The target was ribonuclease VapC from Halococcus.

Target sequence: MICIDSNVWIYYLDATTPEHDRVRAPMRSALAERSVFVNAVVPLEVTHYLTKRRTGDESFVERFIGLETLTVEALDLNAVRRAHELLTEHPHLGIGGRDASLVAAMERRGVDDLWTHDTGLKRLGERLEWLVVTDPVEDS

Starting nanobody binder, numbered sequentially along the chain: QVQLVESGGGLVQAEGSLRLSCLVSGDIPSSYYWGWYRQAPGKQREFVARIKSDGKIMYADSVRGRFTISKDNSKKTLYLQMGSLQPEDTAVYYCRLTGLNSYWGQGTQVTVSS

Predicted structure:
């Protein structure tokens, strides 16, 4: 099971981004071969981005939300408390509350493999033993 | 197709040493984590040590100062030099290579007798 951050989703789903061609093949392979994990923040961010781009095709958003391989972890108060602990334990990495919430969800479900282009999350992967961070934009 | 084959496990007395090797067949990606994990009977698999493709190394606190991870890129081989071994180090040791894909070896048994 792999966790895919919002920036990687956006680069994959929006062909006008410079990063699209770098993530297209790895994303296509991952969606075909692996179970995908996110917390609720990720689809909220992705759908907000797609709505603002005004693609004019509501079915595109519905197809993203309806992906059968996608497991979405709820953001509850226990996840918020754990995210707060992570922020306190790892100051000055450039991670925000949303980054910490995603890592807290991964930790709770035993998901260790994260795809992101976020520099702060890549630094967090250098601090947490269990967290493996891959940047498909740079690593493709 | 990347395959990982561990070797160098065995039976050793407490305070002894072993050197594990992990040979990769196939192409190693340009960006990766390459590391060792272990699983004792009835326990969860746990992190031991890893090298990133940029040369950064991390150790679990339980092995820091006793174990040394290294690699030889020309031989496509990862090493774990294990010193001051204790009975608590008894486990199956697994090699893992992680990039856009994640690969595991089959494991090698390490048994430390008291």
């Amino acid at each position: 099971m792999i966790c895919i951050d919002s920036n990687v989703w956006i680069y994959y789903l929006d062909a006008t981004t410079p990063e699209h061609d770098r993530v297209r093949a790895p994303m296509r392979s991952a969606l075909a071969e692996r179970s995908v994990f996110v917390n609720a923040v990720v689809p909220l961010e992705v759908t907000h981005y797609l709505t603002k781009r005004r693609t004019g095709d509501e079915s595109f958003v519905e197809r993203f939300i309806g992906l059968e391989t996608l497991t979405v972890e709820a953001l509850d108060l226990n996840a918020v408390r754990r995210a707060h602990e992570l922020l306190t334990e790892h100051p000055h990495l450039g991670i925000g509350g949303r980054d910490a919430s995603l890592v807290a969800a991964m930790e709770r479900r035993g998901v260790d493999d994260l795809w992101t282009h976020d520099t702060g999350l890549k630094r967090l992967g250098e601090r947490l033993e269990w967290l493996v961070v891959t940047d498909p934009v740079e690593d493709s | 197709q990347v395959q990982l084959v561990e070797s160098g496990g065995g039976l050793v007395q407490a305070e002894g040493s072993l050197r594990l090797s992990c040979l990769v067949s196939g192409d190693i990606p340009s960006s990766y984590y390459w590391g060792w994990y272990r699983q004792a009977p009835g326990k969860q698999r746990e992190f031991v040590a890893r090298i990133k493709s940029d040369g950064k190394i991390m150790y679990a606190d339980s092995v820091r100062g006793r174990f040394t991870i290294s690699k030889d890129n020309s031989k496509k081989t990862l090493y774990l030099q294990m010193g001051s071994l204790q009975p608590e180090d008894t486990a199956v040791y697994y090699c893992r290579l992680t990039g856009l894909n994640s690969y595991w070896g089959q494991g090698t048994q390490v048994t430390v007798s008291s």

All structures and changes in binding were computed, not measured.

In trial 1, introducing Y33H+N101G+S102N into the binder gave an improvement in predicted binding. Y33 had rested against target V132 and V133 and hydrogen bonded to the V133 backbone, whereas the smaller histidine only grazed them. Position 101 made no lasting contact before or after. S102 had brushed target D113, but the longer asparagine lay against target R34. That contact may have helped, although the effects of the three substitutions could not be separated. The variant became the parent, the design on which further substitutions were made.

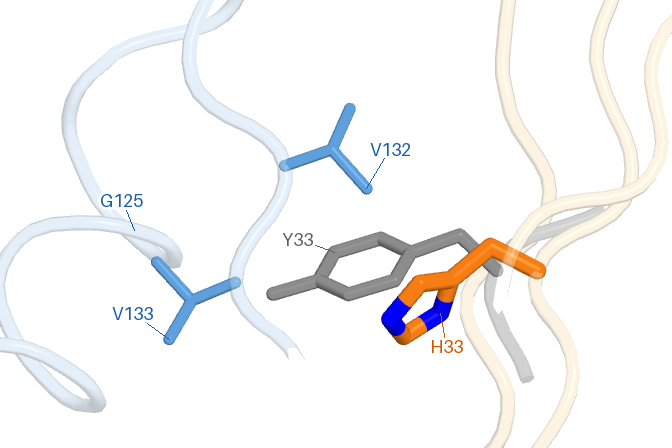
Y33H is shown near target G125, V132 and V133, with the old side chain gray, the new one orange and target residues blue. The close-ups each come from a single predicted structure, whose polar contacts are dashed; the text goes by what most predictions agree on, which may be fewer bonds.

Trial 2 concerned G99Y. Relative to the parent, predicted affinity was greatly lowered. Tyrosine kept the backbone hydrogen bond that glycine had made to target T134 and added no contact of its own, while gains and losses elsewhere offered no clear explanation. Glycine can adopt backbone angles that strain other residues, so the binder's CDR3 loop may have needed that freedom. The parent was kept.

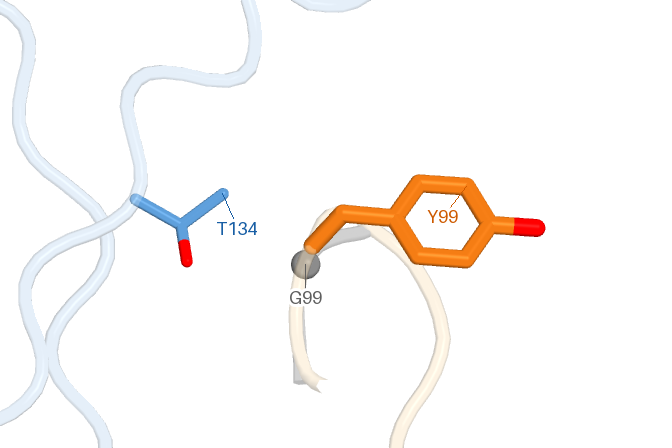
G99Y is shown beside target T134.

For Y59Q+R96E+T98S, in trial 3, the computed verdict was strongly detrimental. In the parent, Y59 had grazed target E129, R96 had formed a salt bridge with target D112, and T98 had rested on target V132. The variant could not be placed reliably on the target and was discarded. Putting glutamate near an aspartate plausibly turned attraction into repulsion, but the other substitutions may have shared the blame.

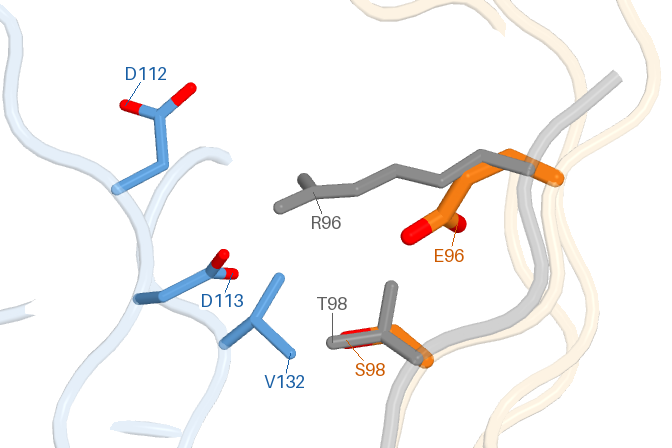
R96E and T98S are shown with target D112, D113 and V132.

The Y59F variant of trial 4 was expected to bind about as tightly as the parent. Both rings made only glancing contact with target E129, which suggested that the tyrosine hydroxyl contributed little to the interface. The substitution was not carried forward.

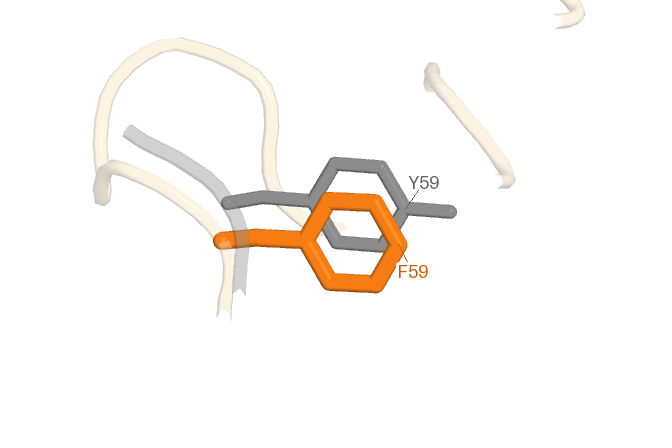
Y59F is shown with no target residue close enough to draw.

When S31Y+L100W+N102W was engineered into the binder in trial 5, it made a far looser predicted partner. The parent's L100 had nestled among target P26, W115, P136, D139 and S140, with S31 against target D139 and N102 against target R34. No dependable binding arrangement emerged for the variant. Three large aromatic side chains may have been more than these sites could accommodate, and the parent was retained.

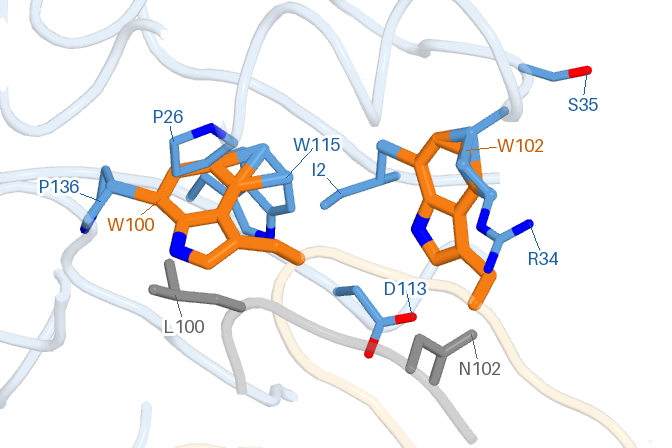
L100W and N102W are shown among target residues including P26, R34, D113, W115 and P136.

Introducing S31Y+G99L+N102R in trial 6 brought a steep decline in predicted binding. The original residues had met target D139, T134 and R34, respectively, but the variant's placement was too uncertain to assign new contacts. Arginine might have repelled target R34, and leucine removed the glycine whose replacement had already proved costly. Neither explanation was tested alone, and the variant was dropped.

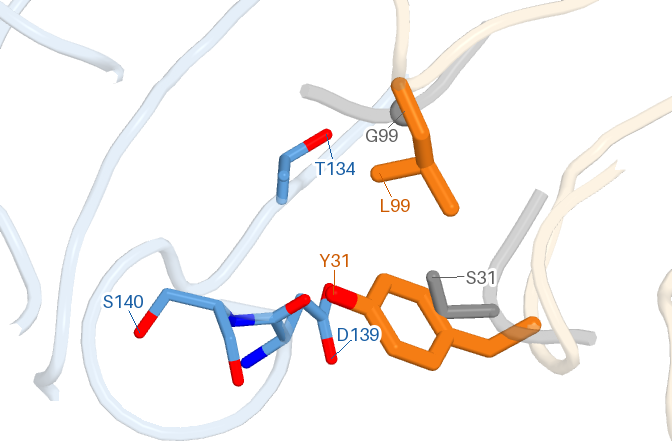
S31Y and G99L are shown near target T134, D139 and S140, with the variant laid onto the parent's pose.

Trial 7 examined K52N, and predicted affinity was raised. K52 had formed a salt bridge with target E126 in the starting design, but in the parent it only skimmed target G125 and E126, as did the asparagine. The gains lay elsewhere: binder H33 settled against target V132 and hydrogen bonded to the V133 backbone, and binder R50 regained a hydrogen bond to the backbone of target L131. Removing the long, charged lysine perhaps let its neighbors sit better. This variant became the parent.

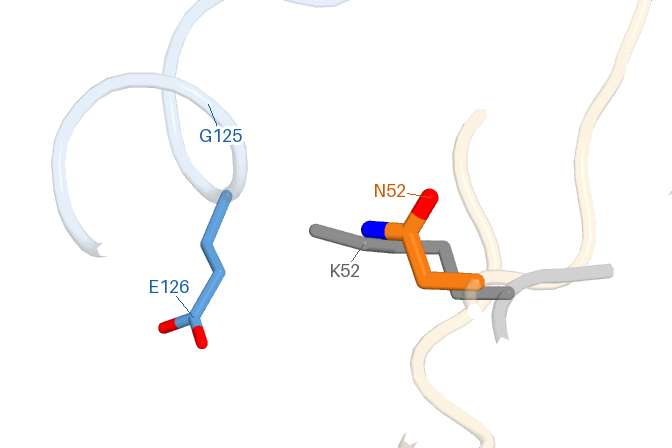
K52N is shown beside target G125 and E126.

In trial 8, T98I was judged inconsequential for predicted binding. Isoleucine, branched at the beta carbon like threonine, preserved the contact with target V132 and also reached target D113, while binder M58 lost contact with target R127. The extra hydrocarbon apparently offered no net advantage, so T98 stayed.

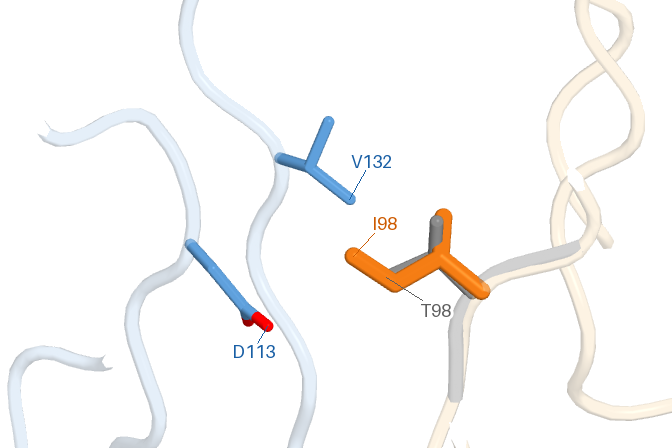
T98I is shown with target D113 and V132.

The Y59S variant of trial 9 was expected to hold the target about as well as the parent did. Serine, like tyrosine, scarcely met target E129. Since even the ring could be removed without apparent cost, binder position 59 seemed peripheral to the interface. The parent remained unchanged.

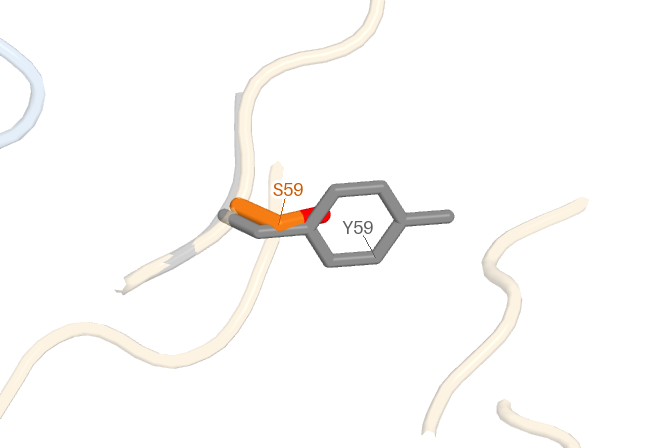
Y59S is shown without target residues, none being near enough to draw.

With S31D+Y59H+L100E built in for trial 10, the binder became a much looser partner in the prediction. No trustworthy model of the complex resulted. S31 and L100 had both touched target D139, so the new carboxylates may have been repelled there. Glutamate would also be a poor match for the nonpolar rings of target P26, W115 and P136. Position 59 had tolerated other changes and was a less likely cause. None of the substitutions was kept.

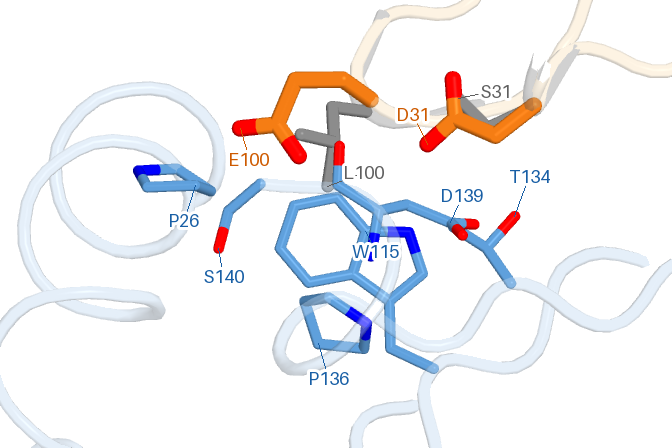
L100E and S31D are overlaid on the parent's pose near target P26, W115, P136 and D139.

Introducing N52L in trial 11 produced no appreciable shift in predicted binding. Leucine lay against target E126, which asparagine had only brushed, but binder R50 lost its contacts with target L131 and V132, and binder M58 drew away from target R127. These changes may have offset one another. The similar showing of a polar and a nonpolar residue suggested that the earlier gain owed more to removing lysine than to adding an amide. N52 was retained.

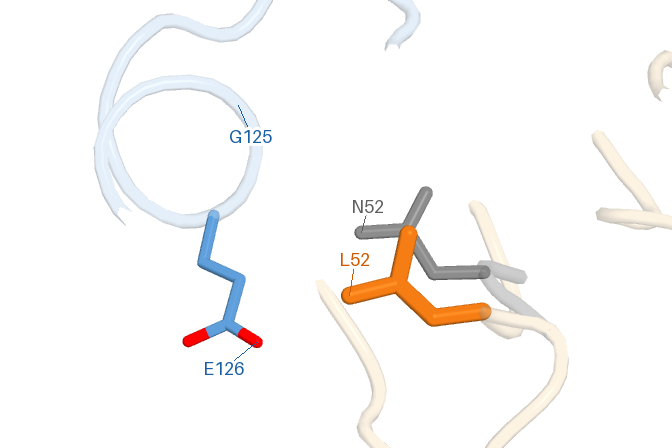
N52L is shown next to target G125 and E126.

Trial 12 concerned D54T, which raised predicted affinity above that of the parent. Aspartate had held a negative charge close to target E126. Neutral threonine instead rested against that glutamate and hydrogen bonded to it, and binder N52 now did the same. Exchanging a repulsion for hydrogen bonds probably explained the gain, even though binder K56 came near the like charge of target R127. The variant became the new parent.

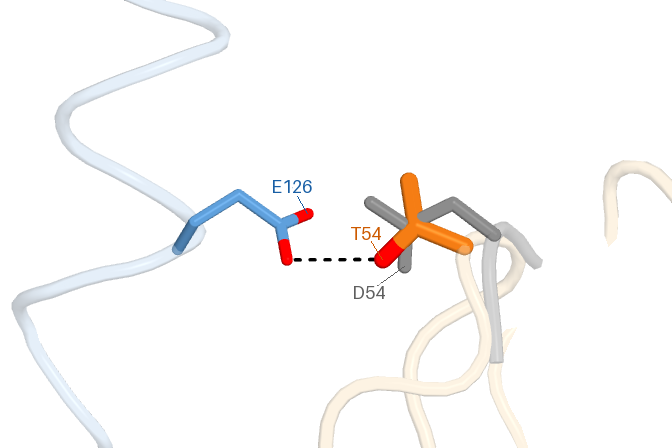
D54T is shown beside target E126.

The computed verdict on T54I+Y59L+R96F, in trial 13, was severely detrimental. Isoleucine lacked the hydroxyl of T54 and lost contact with target E126, and the hydrogen bonds from binder N52 and K56 to that residue also disappeared. Phenylalanine could not replace the salt bridges from R96 to target D112 and D113, while position 59 still only grazed target E129. Either disrupted polar patch could have accounted for the decline. The parent was kept.

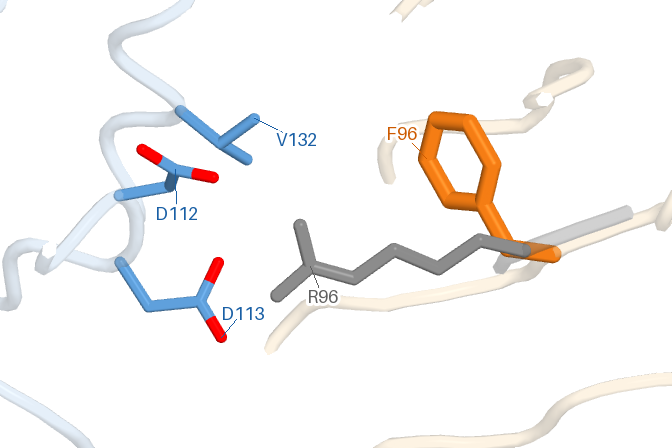
R96F is shown with target D112, D113 and V132.

In trial 14, the T54D+K56S+N102D variant was expected to bind far more weakly than the parent. D54 again faced the like charge of target E126, and the short S56 lost the hydrogen bond that lysine had made to the E126 backbone. D102 gave up the contact with target R34 and sat near acidic target D113. Together the substitutions made the binder more negative against an acidic surface, a likely reason for the loss, and they were discarded.

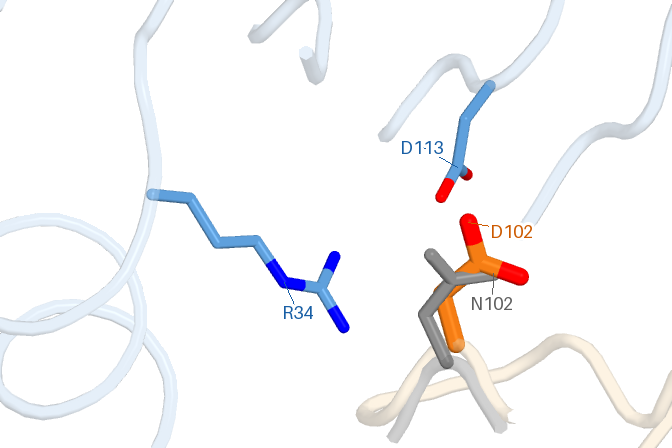
N102D is shown near target R34 and D113.

Engineering L100Y into the binder in trial 15 made it a far looser predicted partner. Tyrosine still touched target P26, W115, P136 and D139, reached T134, and hydrogen bonded to the S140 backbone. Across the interface, however, binder N52 and T54 lost their hydrogen bonds to target E126. The larger side chain may have shifted the whole binder, gaining local contacts at the expense of distant ones. L100 stayed.

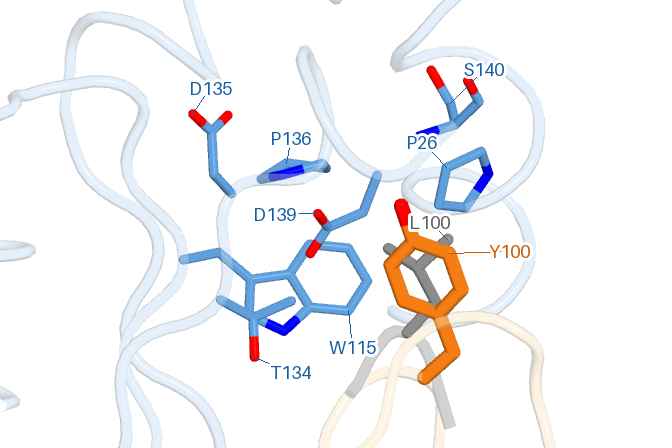
L100Y is shown among target P26, W115, T134, P136, D139 and S140.

Introducing R50W in trial 16 caused a large decline in predicted binding. Arginine had hydrogen bonded to the backbone of target E129 and L131 and leaned on V132, whereas tryptophan merely skimmed target G125 and E129. Binder H33 and N52 also lost their hydrogen bonds to the target. A rigid indole apparently could not stand in for a flexible side chain able to donate hydrogen bonds in several directions, and R50 was retained.

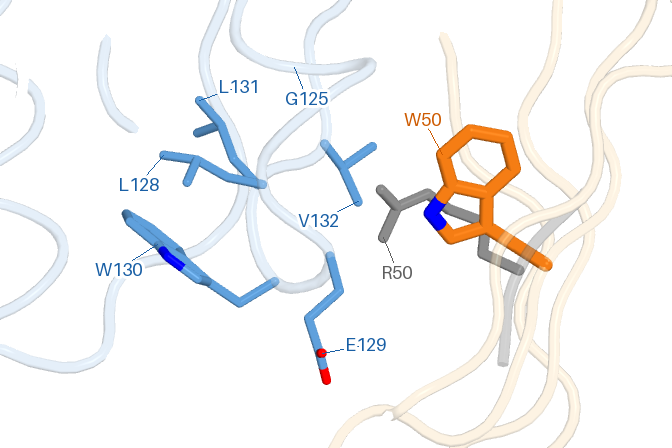
R50W is shown with target G125, E129, L131 and V132.

Trial 17 examined K56L+R96Y+L100D, and predicted affinity fell far below the parent's. The variant found no convincing position on the target. It lacked the lysine that had bonded to the backbone of target E126 and the arginine that had paired with target D112 and D113, and it carried a charge where leucine had met target W115 and the nearby prolines. Any of these changes might have been damaging, and none was adopted.

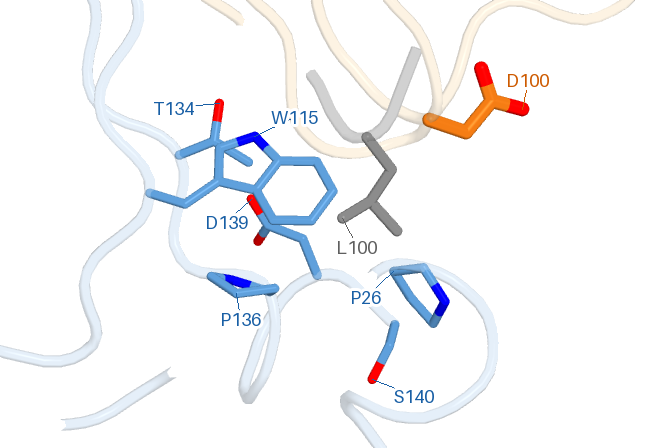
L100D is superimposed on the parent's pose near target P26, W115, P136 and D139.

For T98S, in trial 18, the predicted verdict was detrimental. Threonine had rested on target V132, but serine, which lacks its methyl group, hardly reached it. Because isoleucine had kept this contact and been tolerated, nonpolar contact with the valine seemed to matter more than the hydroxyl. The parent was kept.

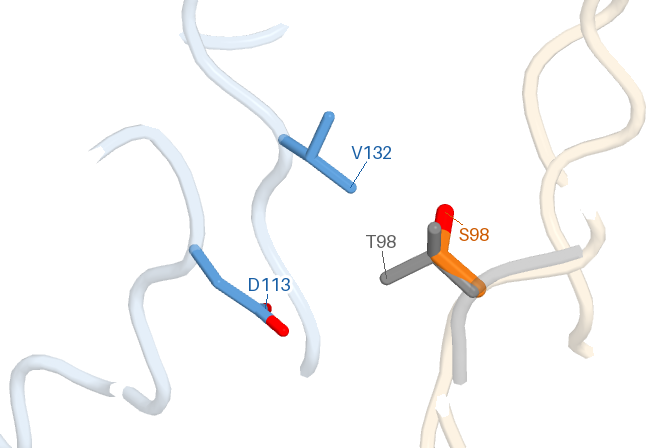
T98S is shown beside target D113 and V132.

The best design was therefore that of trial 12, which carried Y33H+K52N+D54T+N101G+S102N and was predicted to bind far better than the starting nanobody.

Final sequence: QVQLVESGGGLVQAEGSLRLSCLVSGDIPSSYHWGWYRQAPGKQREFVARINSTGKIMYADSVRGRFTISKDNSKKTLYLQMGSLQPEDTAVYYCRLTGLGNYWGQGTQVTVSS

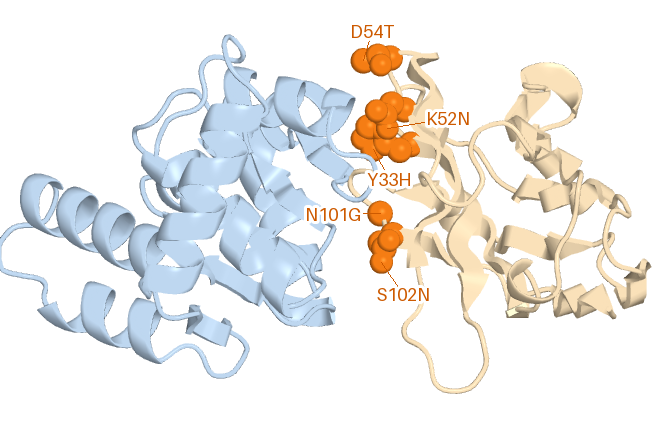
The final complex is shown with the target pale blue, the binder pale orange and the side chains that differ from the start as orange spheres.

Overall, the predictions favored a binder that met this largely acidic site with hydrogen bond donors and well-placed positive charge. Neutral, polar N52 and T54 engaged target E126, with K56 bonding to its backbone. Arginine suited binder position 50, where it held the backbone of target E129 and L131, and apparently position 96, opposite target D112 and D113, although K56 and R96 were only ever replaced alongside other residues. The nonpolar contacts favored moderate size: leucine at binder position 100 against target P26, W115 and P136, and a beta-branched residue at 98 against target V132. Glycine was preferred at binder position 99, H33, G101 and N102 were supported only as a group, and position 59 was permissive. The changes to avoid, by these predictions, were new acidic residues near target D112, D113, E126 or D139, bulky aromatics at binder positions 50, 99 and 100, and trimming position 98 to serine.